User: Which surface of the target does this 72-residue minibinder cover?

The target is a YokE-like PH domain-containing protein from Sporocytophaga: MQTIVNINTRFSEIGYQPNLGKIAFNDLAKSLRSDETILNVVEGAISNTLGVAIATDYRVFYVGVNKHHQPVLEQLIYDDIVGIEVTKSMFVSVELIVQTKSKKEIRLKGCDPERAAEMVELINLLIRENS

The starting binder is: MSEEELIDLILDNHNQVSRLKKEKGYEGNEYPPTGKDARAAELQRRINEALEDGDWEEARRLSEELQRVLRA

The two are predicted to dock like this:
């Protein structure tokens, strides 16, 4: 379990200024292990939820808010990820597509291209380390 | 406008403003840009506030205005 202060300190260290998904950050902090490290973040939307994908050394979280102003927190361990790729989404953004062992695709749209490229590189590395 | 179209508009605006800030060197300073860039930054701030308050109609209105500013 971690605190909001720990998370915000780590976000600052990796150059991330929080914008989306803040309503769920307390839930994220409670879900993190004390030895769990946030490695990268990418803001975007999954379906009608606005939020941020957060890769740690244990798993990938998605934290956001839906249209009913309700916090959303989802997670996916690296063992369940088969692959990740990026495709062009809009004028200045890309879409991350995560393929899972359940054969479900998870699409994160509206991502910053530089953050998305870093996320793909990171998750591919962590998938190999957990295989 | 559908929910999906609104989400796309919000994200497109968000990323365009972020790119403009990077190109102009604003991210380290946090003070408003001048002219058109100042208007865009103000609108993006207000959109973020509307989303935090759950006011999706206001977020829509401001997002449509921001799109017009960015395309001018």

Model: It covers a patch of strands and the loops around them. Binder helix 1 rests I7, I10 and L11 against target L50, while binder E4 and D8 form salt bridges with target K109. Helices 2 and 3 add contacts at target L50, K67 and H69. All structures and outcomes here are computed, not measured. Each mutation is made in the template, meaning the best binder so far.

User: Is K22R, in helix 1, predicted to be neutral for binding?

Model: Yes, neutral. Arginine keeps the lysine's salt bridge to target E114 and adds one to D112, but it also approaches target R115, whose like charge may offset the gain. The template stays as it is.

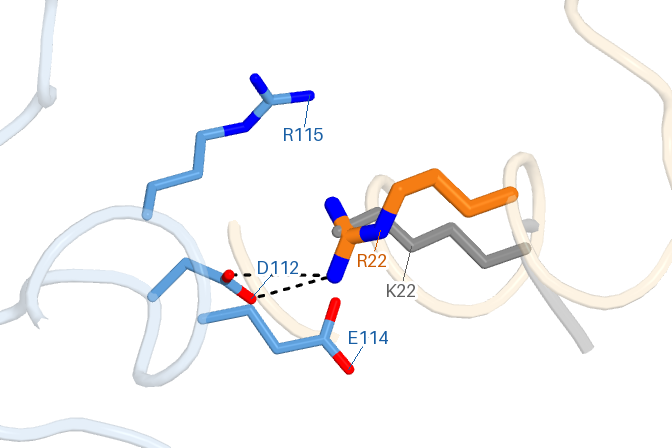
K22R beside target D112, E114 and R115, with the old side chain gray, the new one orange and target residues blue. Throughout, dashed lines are the polar contacts of just the one model drawn; only those that persist from model to model count as bonds in the text.

User: Is D12E, in helix 1, a predicted improvement or a regression?

Model: An improvement. Aspartate only grazes target M90 and V92. Glutamate, one carbon longer, packs against M90, F91 and V92 and hydrogen bonds to S93 and the backbone of F91 and V92. Reaching this loop probably explains the gain, and the design becomes the template.

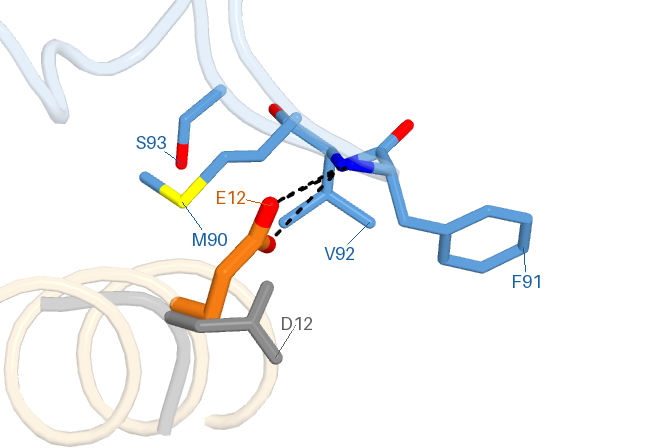
D12E with target M90, F91, V92 and S93.

User: How do the predictions rate H14K, in helix 1: helps, hurts or neutral?

Model: It helps. Histidine hydrogen bonds to target E43, whereas lysine forms a salt bridge with it and lies along target N19 and L20. A flexible, positive side chain seems to suit this acidic spot. H14K joins the template.

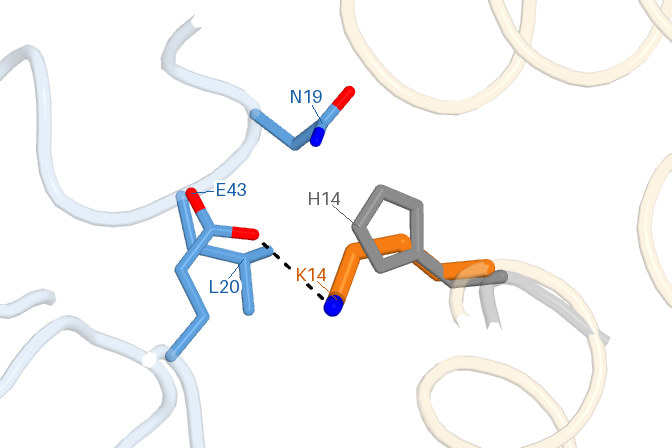
H14K with target N19, L20 and E43.

User: Would you keep or drop a design with Q16R and R19L in helix 1 and L51G in helix 2?

Model: Drop it; predicted binding suffers. Position 16 still touches target V92, and position 19 gives up only a glancing contact there. Glycine removes binder L51's packing against target L50, and binder I7 loses that contact too. This is a plausible cause, though the mutations are not separated.

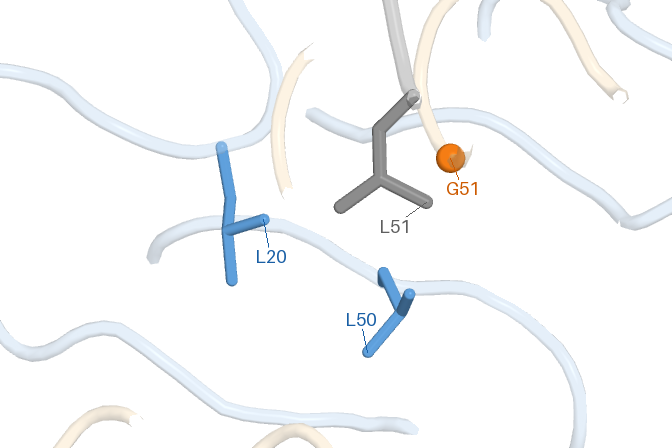
L51G with target L20 and L50.

User: Up, down or flat: predicted binding after S18L and K22R in helix 1, plus A41I in helix 2?

Model: Up. Leucine packs against target D112, where serine had no steady contact. Binder R22 pairs with target D112 and E114, and binder K21 gains a hydrogen bond to target Q17. Position 41 has no stable contact before or after. Since K22R alone is neutral, S18L is a tempting explanation, but A41I or the combination could matter. All three enter the template.

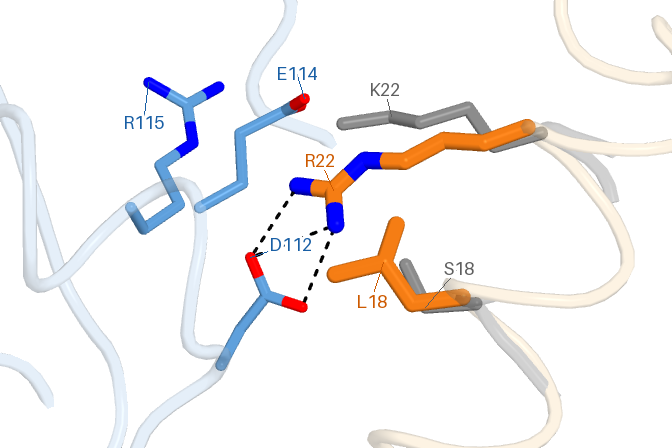
K22R and S18L with target D112, E114 and R115.

User: Is E52R, in helix 2, worth pursuing on the predictions?

Model: Not for binding, which is essentially unchanged. Arginine gives up the glutamate's packing and salt bridge with target K22, while its backbone still hydrogen bonds to target H69. That salt bridge appears to contribute little. The template keeps E52.

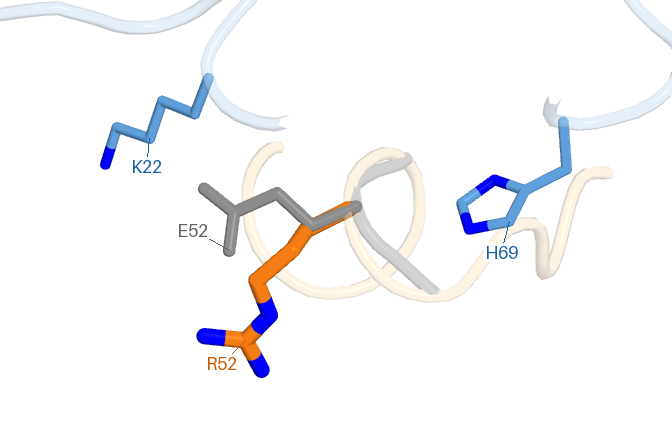
E52R with target K22 and H69.

User: Is L11K in helix 1, with N48D and L51Y in helix 2, neutral in the predictions?

Model: No, it is highly detrimental and is dropped. Lysine gains a salt bridge to target E43 but loses the leucine's packing on G44 and K109. Binder D48 loses the asparagine's hydrogen bond to target N19, while Y51 keeps contact with target L50 and reaches V65. Putting a charge in a largely nonpolar contact may be costly, but any of the three could contribute.

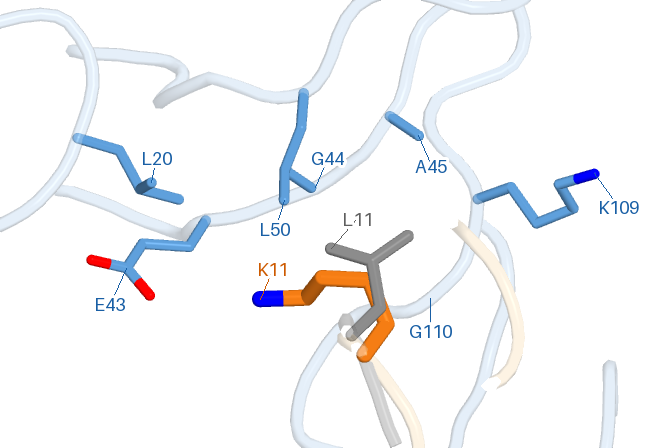
L11K with target L20, E43, G44, A45, L50, K109 and G110.

User: Is K14F an improvement or a regression in computed binding?

Model: A large regression, so K14 stays. Phenylalanine still touches target N19 and E43 but loses L20 and cannot form the salt bridge. Binder E12 also loses its hold on target M90 and S93. With histidine, lysine and phenylalanine compared, the likely lesson is that E43 needs a polar partner, preferably a positive one.

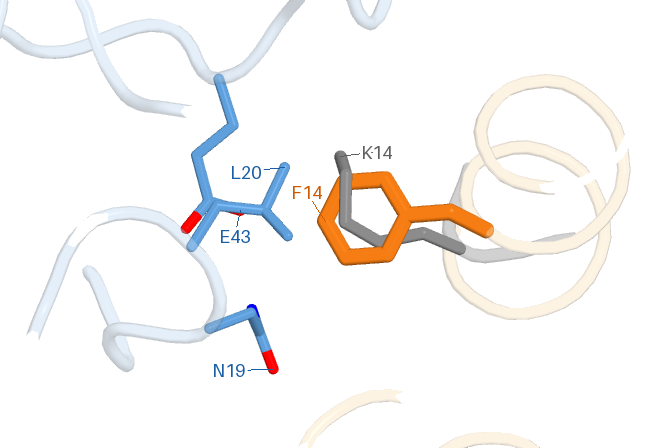
K14F with target N19, L20 and E43.

User: Do L11M, E12K and L51W together help, hurt or leave predicted binding alone?

Model: They hurt, and the template stands. Methionine keeps most of the leucine's contacts, trading target K109 for L20, and tryptophan extends from target L50 to V65, N66 and K67. Binder K12, however, only brushes target V92, losing the glutamate's packing and hydrogen bonds. That loss may outweigh the added contacts, though it is not isolated.

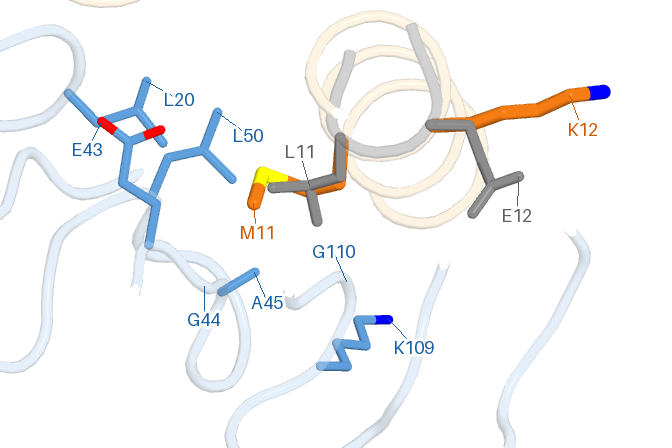
L11M and E12K with target L20, E43, G44, A45, L50, K109 and G110.

User: Keep or drop E3P, in helix 1, combined with L51A and E52K?

Model: Drop it; binding is expected to weaken. Proline loses the glutamate's contact with target K67, alanine no longer reaches target L50, and lysine retains only the backbone bond to target H69. Given that E52R is neutral, the lost packing at position 3 or 51 seems the likelier cause.

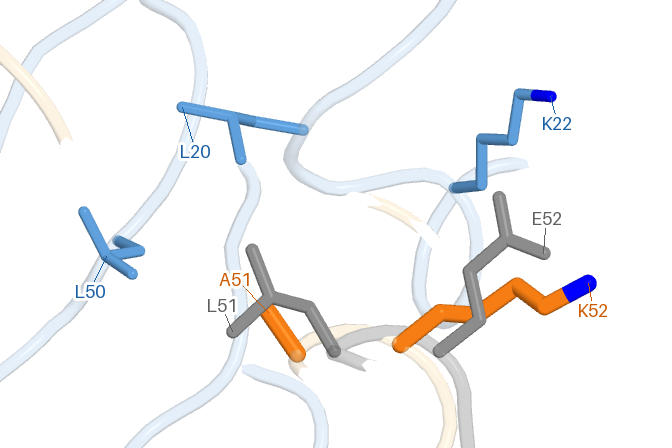
E52K and L51A with target L20, K22 and L50.

User: Is computed binding up, down or flat with N15H and K21S in helix 1 and D53Q in helix 2?

Model: Far down, so none is kept. Histidine retains the hydrogen bond to the backbone of target G110, but merely packs against S93, where asparagine hydrogen bonds. Serine loses the lysine's bond to target Q17, and position 53 hardly engages either way. Binder L11 and E12 also shed contacts, so the bulkier ring may unsettle the helix's fit, but the blame cannot be assigned.

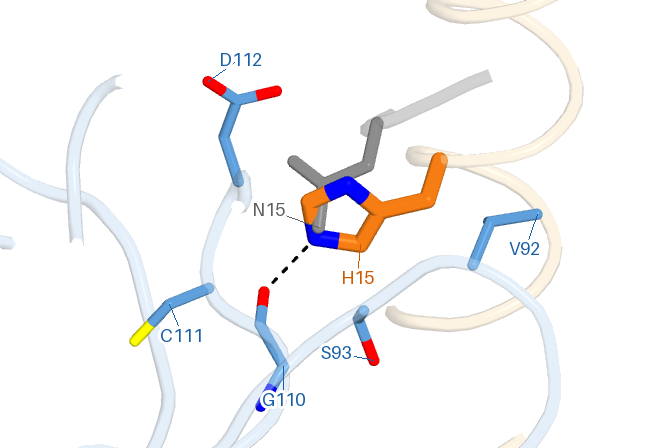
N15H with target V92, S93, G110, C111 and D112.

User: Is E52D worth pursuing for binding?

Model: Not for binding; the prediction is level with the template, which stays. The shorter acid keeps the salt bridge to target K22 and the backbone bond to H69. It loses the packing on K22, apparently at little cost.

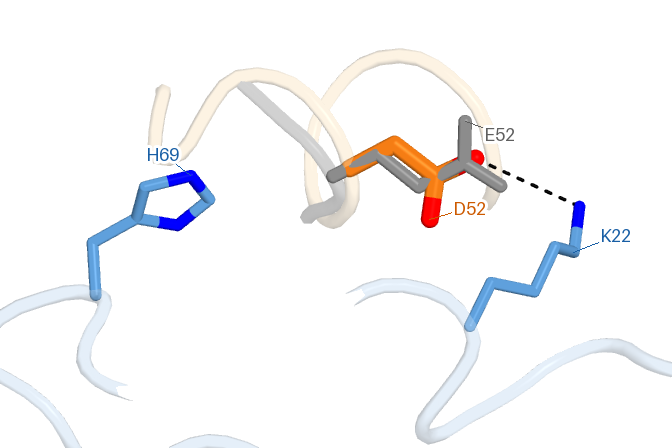
E52D with target K22 and H69.

User: Is L11Y predicted to be a neutral change?

Model: No, it is detrimental, so L11 stays. Tyrosine adds hydrogen bonds to the backbone of target G44 and G51 and packs on A45, but loses K109. Binder K14 also loses its packing on target N19 and L20, and binder K21 its bond to target Q17. The larger ring may shift the helix enough to cost more than its new bonds supply.

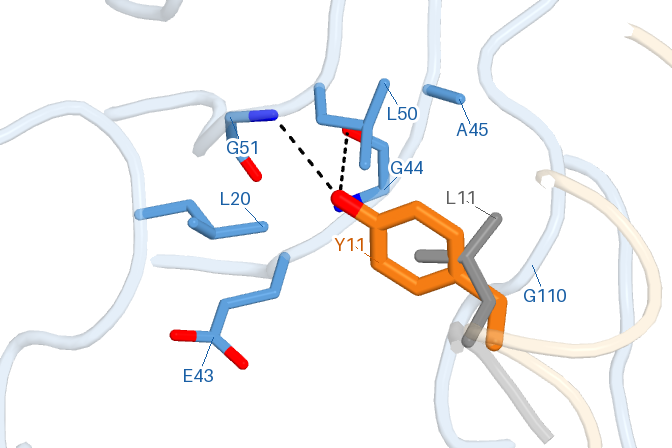
L11Y with target L20, E43, G44, A45, L50, G51 and G110.

User: Is E52K on its own a predicted improvement or a regression?

Model: Neither; it performs on par and the template is unchanged. As with arginine, the contacts with target K22 disappear and the backbone bond to H69 remains. This points further toward E3P or L51A as the trouble in the design they share with E52K.

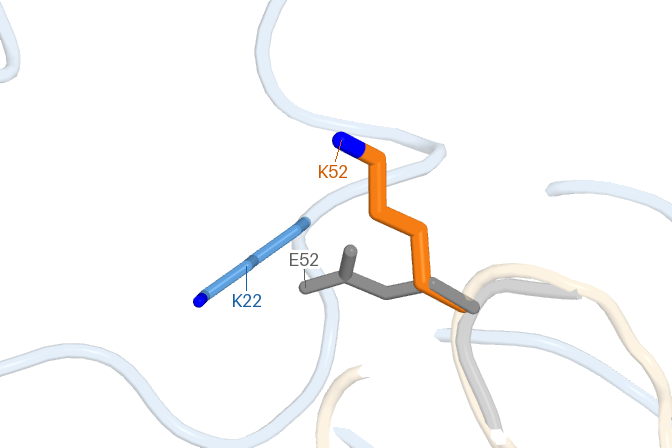
E52K with target K22.

User: How does E12M rate in the predictions: helps, hurts or neutral?

Model: Neutral, so E12 stays. Methionine loses the glutamate's hydrogen bonds and its contact with target M90, but still packs against F91. Binder N15 and Q16 gain contacts with target V92 and F91, respectively, which may compensate. Reaching the loop therefore seems to matter more than any particular hydrogen bond.

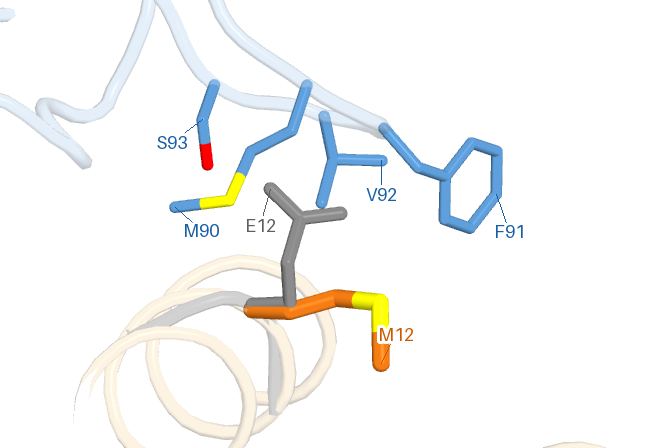
E12M with target M90, F91, V92 and S93.

User: Would you keep or drop E3Y, N48Y and E52I together?

Model: Either way; predicted binding hardly shifts, so the template stands. Binder Y3 keeps the contact with target K67, packs on target N48 and hydrogen bonds to both backbones. Binder Y48 trades a hydrogen bond with target N19 for one with E43, and I52 only packs on target K22. Binder K14 and K21 lose contacts, perhaps cancelling the gains.

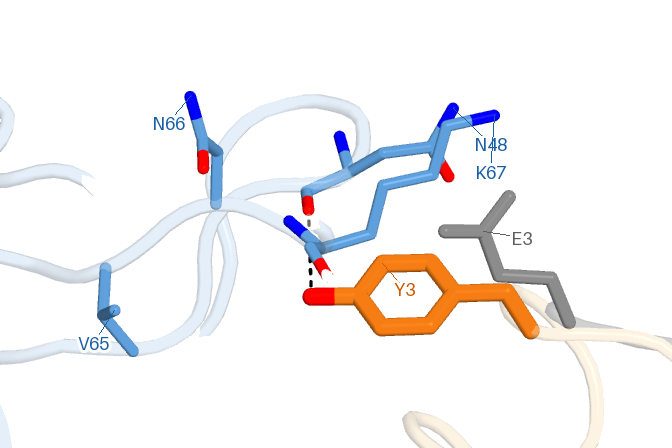
E3Y with target N48, V65, N66 and K67.

User: Which design is best overall?

Model: The template carrying D12E, H14K, S18L, K22R and A41I. It is predicted to bind far better than the start, with a confidently modelled interface.

Its sequence is: MSEEELIDLILENKNQVLRLKREKGYEGNEYPPTGKDARAIELQRRINEALEDGDWEEARRLSEELQRVLRA

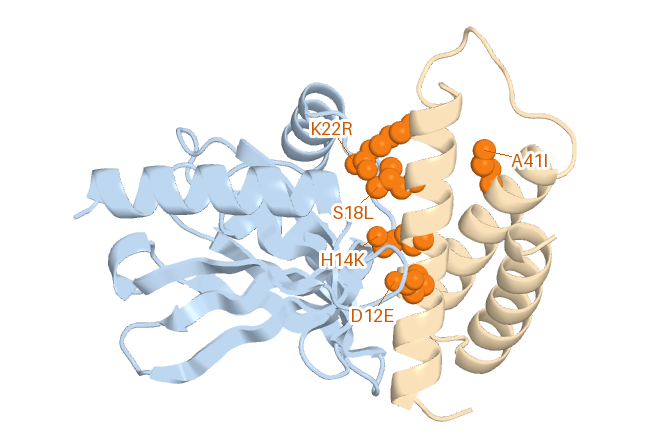
The final complex, with the target pale blue, the binder pale orange and side chains that differ from the start as orange spheres.

User: What does this target want from a binder?

Model: The predictions favor a helix with nonpolar I7, I10 and L11 against target L50, supported by L51 from helix 2 and flanked by E4 and D8 pairing with target K109. Binder position 14 does best with lysine facing target E43. Position 12 needs to reach the loop around target F91, as glutamate and methionine do. The best design also has N15 bonding to target S93 and G110, K21 to Q17, and L18 and R22 meeting D112, though their separate contributions are uncertain. Position 52 accepts either charge.

The predictions argue against phenylalanine at binder position 14, tyrosine at 11 and the short aspartate at 12. With less certainty, because these changes come in groups, they also disfavor lysine at 11 or 12, histidine at 15 and replacing L51 with either tiny or aromatic residues.